Mutating a minibinder against the Ataxin-2 Sm domain

A phenylalanine on the Sm domain of the Ataxin-2 homolog from Drosophila pseudoobscura pseudoobscura lay surrounded by side chains from the strands and helix of a 69-residue minibinder. All structures and binding effects described here were computed rather than measured, and they may be mistaken.

Target sequence: FFMHSATALVGSVVEVVLRSGNIYEGVFRTFSGNFDIALELPACIKSKNLPEEGKVPKHIIFPADTVVKIVAKDFD

Starting binder: DDSAGKRTRWVIEVYRNKEDGSRELLARIEVTIYRDKNGNLVVEPEVVYRKSPKIVQAIIDALLSLAQQ

This is the structural model for those sequences.
């Protein structure tokens, strides 16, 4: 029952809002040991300073102190 | 000084996308993250909005599980 709840966020598409104002969308993988956020297949969807095209990595880790908001869409 | 006591603060929101193009807020959780004097990771969730208690509980469980690493 709650085992579904414990995994409900993993694999969900989330938006991560950074202190810089940049917003990334990607598949949530996990929080790391220092509560860094790991996204898989990220895409920058709003940025003051866009990353160079063709240099989007398969995963990005955001240090916890760079993140201000995590927005998840309706998940099961 | 106490730079090791630095606190990180997140807002976690979960929305449902409705058919009329609007969003319905289902949960809002404010989280404070820091290391205590022993170096232990402390995660303090505060539930601000709980339209979906099931979703809120799932997020809290995930946060607390990670803090046990």
């Amino acid at each position: 029952f709650f085992m579904h709840s414990a995994t409900a966020l993993v694999g969900s598409v989330v938006e991560v809002v950074l202190r810089s104002g940049n917003i990334y969308e990607g598949v949530f993988r996990t929080f790391s040991g220092n509560f860094d956020i790991a996204l898989e297949l990220p895409a920058c969807i709003k940025s003051k300073n866009l990353p160079e095209e063709g240099k989007v990595p398969k995963h990005i880790i955001f240090p916890a102190d760079t993140v201000v908001k995590i927005v998840a869409k309706d998940f099961d | 000084d106490d730079s090791a006591g630095k606190r990180t603060r997140w807002v976690i929101e979960v929305y449902r996308n409705k058919e009329d193009g609007s969003r319905e807020l289902l949960a809002r959780i404010e989280v404070t993250i820091y290391r205590d004097k022993n170096g232990n990771l402390v995660v303090e969730p505060e539930v601000v909005y709980r339209k979906s208690p099931k979703i809120v509980q799932a997020i809290i469980d995930a946060l607390l599980s990670l803090a046990q690493q």

That phenylalanine, target F35, formed a hydrophobic patch with target F31. The binder's first strand also paired with the target through backbone hydrogen bonds to V68, I70 and A72. Each design below was made from, and compared with, the best one so far, called the incumbent.

The first design carried I55L, at a helix position that rested against target F75. Predicted affinity rose, and it became the incumbent. Leucine touched the same ring, while binder Y15 gained a backbone hydrogen bond with target F75 and binder W10 bonded to the backbone of target V67. Leucine branches farther from the backbone than isoleucine, which may have let the nearby strands settle together.

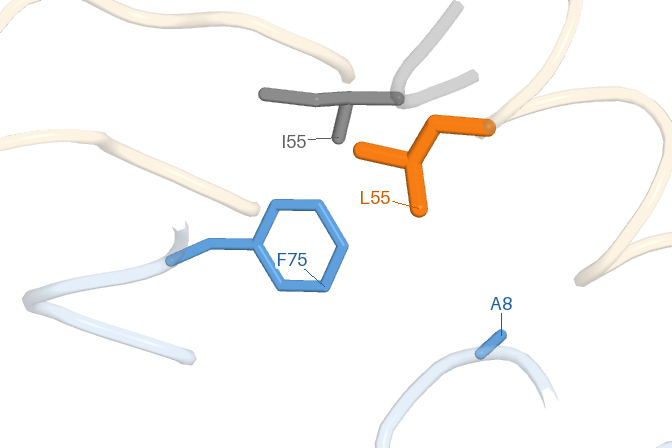
I55L beside target A8 and F75, with the old side chain gray, the new one orange and target residues blue. Only one of the repeated predictions is pictured each time, with dashes for its possible hydrogen bonds; some don't hold up in repeat predictions, and the text doesn't count them.

Next came E13Y/V14W/Q69S. In the first strand, E13 formed a salt bridge with target K69 and V14 touched target L9, A72 and F75; binder Q69 had no lasting contact. This was a far poorer predicted binder and was discarded. The model could not place it reliably, so no new contacts could be read. Losing the charge pair and crowding a valine's space with tryptophan are both plausible causes.

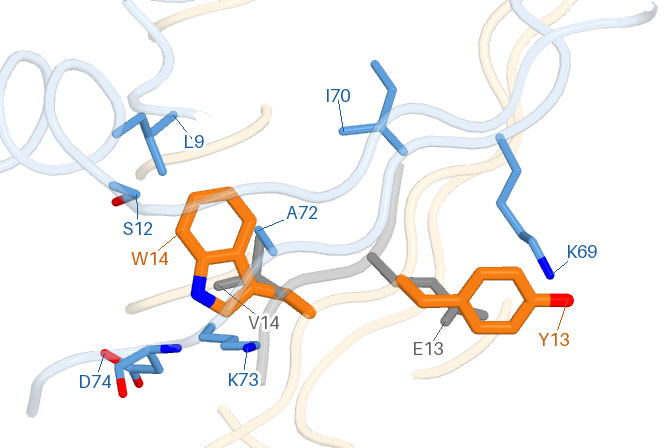
V14W and E13Y among target L9, K69, I70 and A72.

In K6Y/L63F, the loop lysine had only grazed target D65, and the helix leucine had lain on target F31 and F35. Predicted affinity was essentially unchanged, so the incumbent stayed. Binder Y6 leaned on target D65 and bonded to its backbone, while binder F63 met the same rings as the leucine. Added contacts evidently need not bring a net gain.

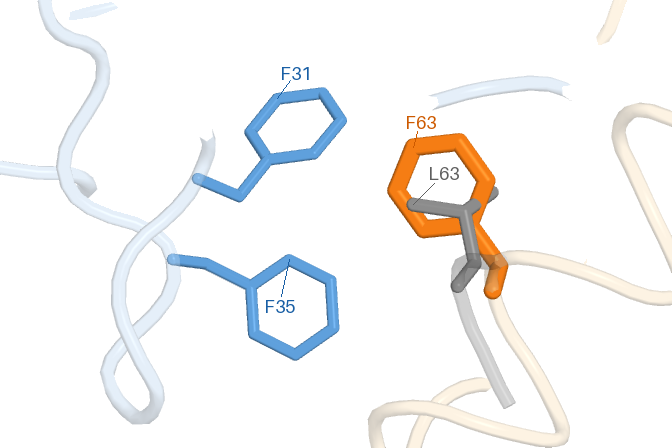
L63F with target F31 and F35.

W10F/V14L altered the first strand. W10 had touched target F31, F35, I37, A64, V67 and I70, with hydrogen bonding to the target backbone, and V14 had touched target L9, A72 and F75. By the model, the design was about as likely to bind, and it was not adopted. Binder F10 contacted target F31, V67, V68 and I70, and the new leucine kept only target F75. A smaller ring without a hydrogen bond donor seemed adequate, although new hydrogen bonds from binder R9 and Y15 may have compensated.

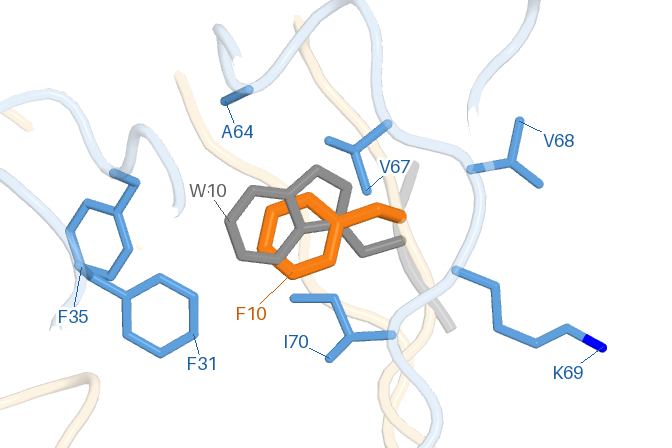
W10F surrounded by target F31, F35, A64, V67 and I70.

On the helix, A62T/L66V replaced an alanine with no stable target partner and a leucine lying against target F31 and F35. The result was a better predicted binder, and both mutations were carried forward. Binder T62 bonded to the backbone of target A6 and touched target F31, while binder V66 kept both rings and added target G33. Threonine's hydroxyl and methyl groups probably suit this border between backbone and hydrophobic surface, though either mutation could have contributed.

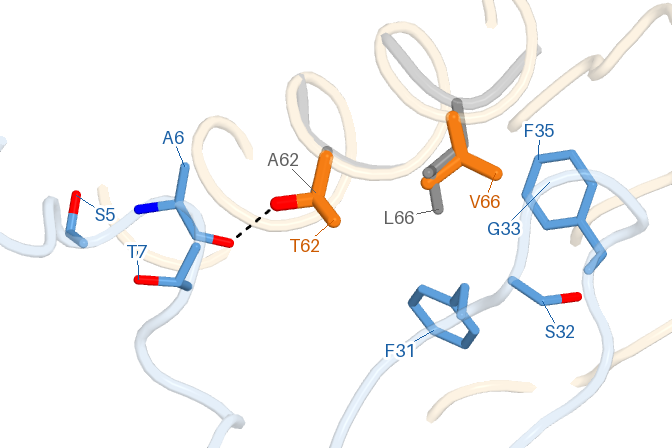
L66V and A62T near target A6, F31, G33 and F35.

W10N/V11D changed the tryptophan in the hydrophobic patch and its neighbor, which paired with the backbone of target V68 and I70 and touched target K69. Predicted affinity fell sharply, and the incumbent stood. Binder D11 preserved the valine's contacts but formed no salt bridge with the lysine, and binder N10 touched only target V67. Stripping the aromatic cover from the patch was the likely cost, perhaps compounded by aspartate's poor fit to strands.

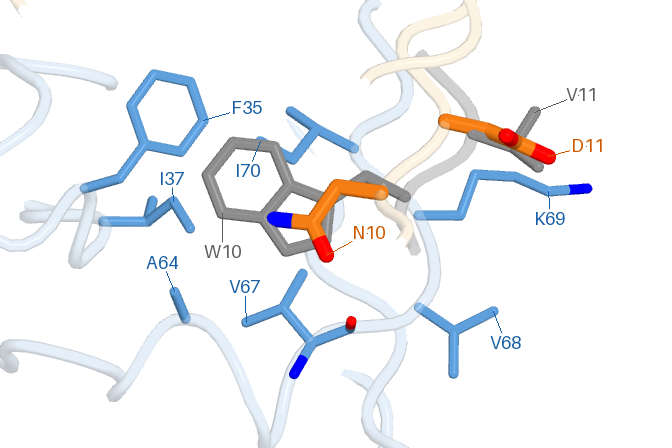
W10N and V11D facing target F35, V67, V68, K69 and I70.

In N17R/I60V, the first-strand asparagine had been hydrogen bonded to target D74, while the helix isoleucine had no regular contact. The model found this design more likely to bind, and it took over as incumbent. Binder R17 formed a salt bridge with target D74, as did binder R23, which also bonded to the backbone of target K73. Binder V60 stayed out of the interface, so charge pairing is the likelier explanation, though it was not isolated here.

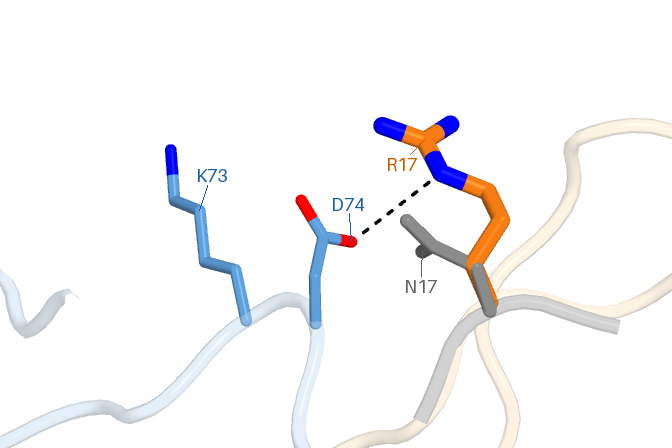
N17R next to target K73 and D74.

R23E/T62A followed. Second-strand R23 had engaged target K73 and D74, and helix T62 had touched target F31 and bonded to the target backbone, now at T7. Predicted affinity fell, and neither mutation was kept. Binder E23 only brushed target K73, binder A62 touched target T7 without a hydrogen bond, and binder R17 lost its salt bridge. Both the charge reversal and the missing hydroxyl could have mattered.

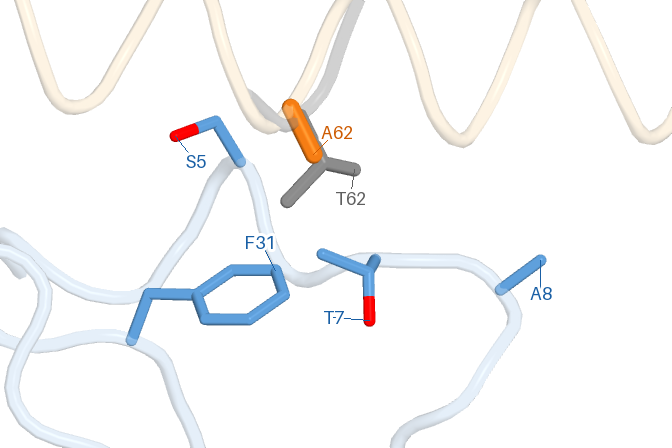
T62A with target S5, T7, A8 and F31.

V43W/A67F put aromatic rings at a third-strand position and a helix position that both touched target F35. The design was much less likely to bind, by the model, and was dropped. Both rings reached F35, and the new tryptophan also met target F31, but binder W10 lost its contacts with target F35 and A64. Since W10F/V14L had shed those contacts without penalty, broader crowding around the patch seems the better explanation.

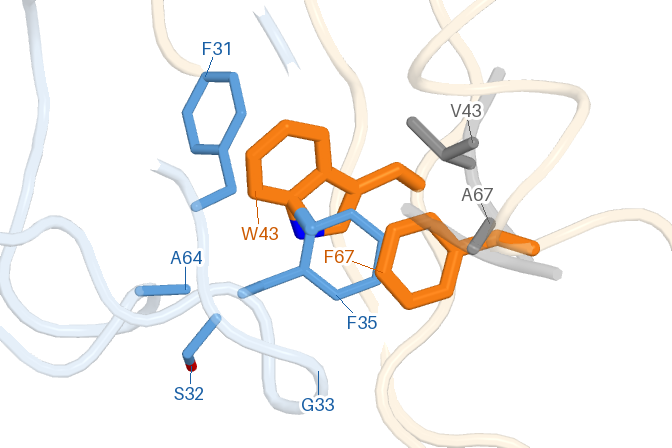
V43W and A67F around target F31, F35 and A64.

In T8I/V11I/E46R, first-strand T8 had skimmed target A64 and D65, V11 had lain against target K69, and third-strand E46 had no persistent partner. Predicted affinity rose slightly, enough to make this the incumbent. Binder I8 sat more firmly on target A64 and D65, I11 retained the valine's contacts and strand pairing, and R46 found no partner either. A little more nonpolar packing may account for the gain, but no single mutation can be credited.

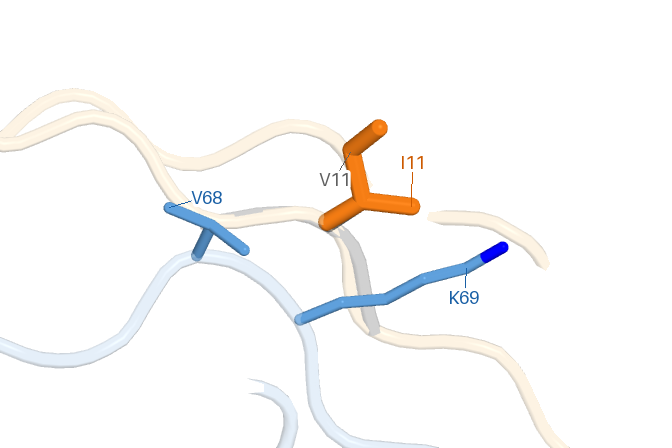
V11I alongside target V68 and K69.

W10F/V14I revisited the tryptophan on the hydrophobic patch and the valine touching target A72 and F75. It was neither a better nor a poorer predicted binder, and the incumbent remained. Binder F10 again met target F31, V67, V68 and I70, while binder I14 kept the valine's partners and reached target L9. This supported the idea that both positions tolerate conservative hydrophobic changes.

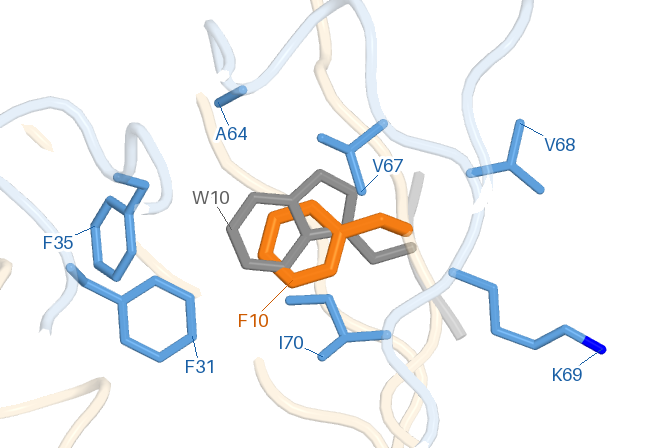
W10F shown with target F31, V67, V68 and I70.

The single mutation R17D reversed the charge of a first-strand residue paired with target D74. It gave a poorer predicted binder, so the arginine was retained. Binder D17 formed a salt bridge with target K73, and binder R16 took up target D74, but the strand lost packing against target V71, K73 and F75. Salt bridges were apparently not interchangeable here, perhaps because the new ones shifted the strand.

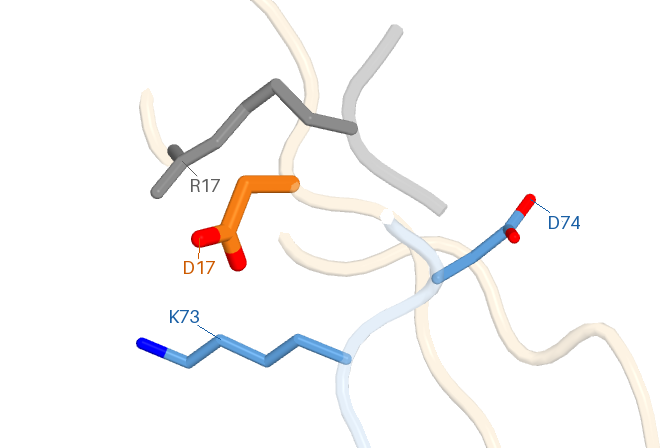
R17D near target K73 and D74.

In I11A/T62I/A67M, first-strand I11 had touched target K69. On the helix, T62 had bonded to the backbone of target S5 and touched target A6 and F31, and A67 had met target F35. Binding became less likely, by the model, and the design was set aside. Binder A11 kept the strand pairing but lost the lysine, I62 touched target V10 and F31 without a hydrogen bond, and M67 stayed on target F35. Binder W10 again lost target F35 and A64. Crowding, the absent hydroxyl and thinner strand packing may all have contributed.

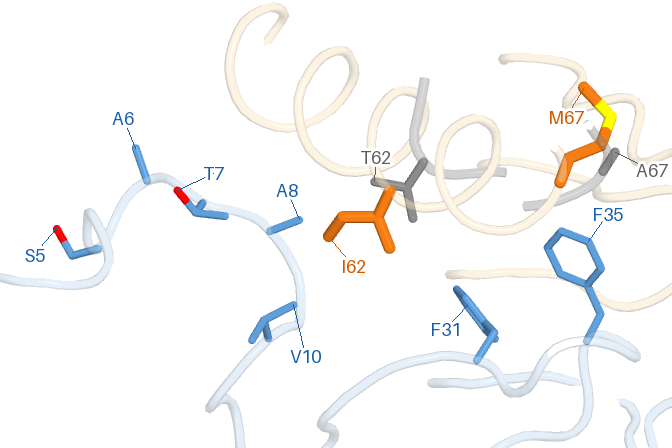
T62I and A67M with target S5, V10, F31 and F35.

I8K/R35H replaced the first-strand isoleucine on target A64 and D65 and a second-strand arginine hydrogen bonded to target N34. Predicted affinity fell, leaving the incumbent in place. Binder K8 still touched target D65 but came close to target R19, and binder H35 made no sustained contact. Repulsion between positive charges and histidine's shorter reach are both reasonable explanations.

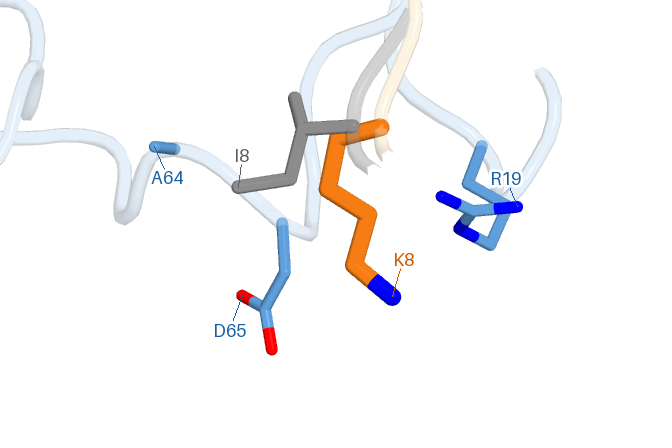
I8K beside target R19, A64 and D65.

The best design overall combined T8I/V11I/N17R/E46R/I55L/I60V/A62T/L66V. It was a far better predicted binder than the starting design, and its interface was modelled with confidence.

Final binder: DDSAGKRIRWIIEVYRRKEDGSRELLARIEVTIYRDKNGNLVVEPRVVYRKSPKLVQAIVDTLLSVAQQ

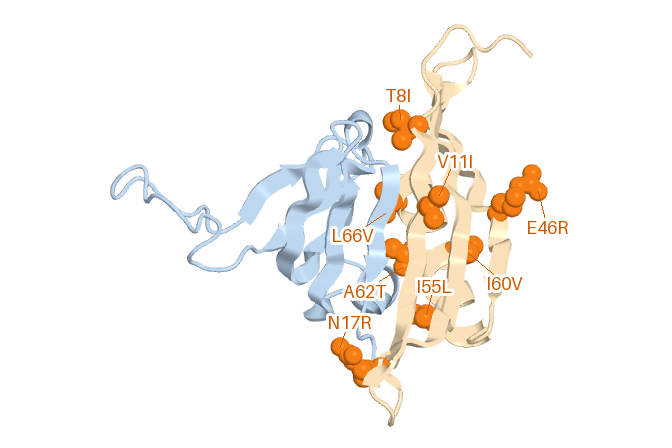
The whole final complex, with the target pale blue, the binder pale orange and the side chains that differ from the start as orange spheres.

The predictions favor a binder strand that pairs with the backbone of target V68, I70 and A72, with an aromatic residue at binder position 10, either tryptophan or phenylalanine, on the adjoining hydrophobic patch. Around target F31 and F35, they favor nonpolar side chains at binder positions 33, 41, 43, 63, 66 and 67, kept small at 43 and 67. Against target F75, they prefer leucine to isoleucine at binder position 55 and accept a modest aliphatic residue at 14.

At the edges, the favored designs offer binder R17 and R23 to target D74, binder E13 to target K69, binder R35 to target N34, and binder T62 to the backbone of the target's N-terminal helix. The predictions argue against aspartate at binder position 17. Less certainly, because these mutations came in combinations, they also discourage small polar residues at 10 and 11, bulky rings at 13 and 14, glutamate at 23, loss of the hydroxyl at 62, and a positive charge at 8 near target R19.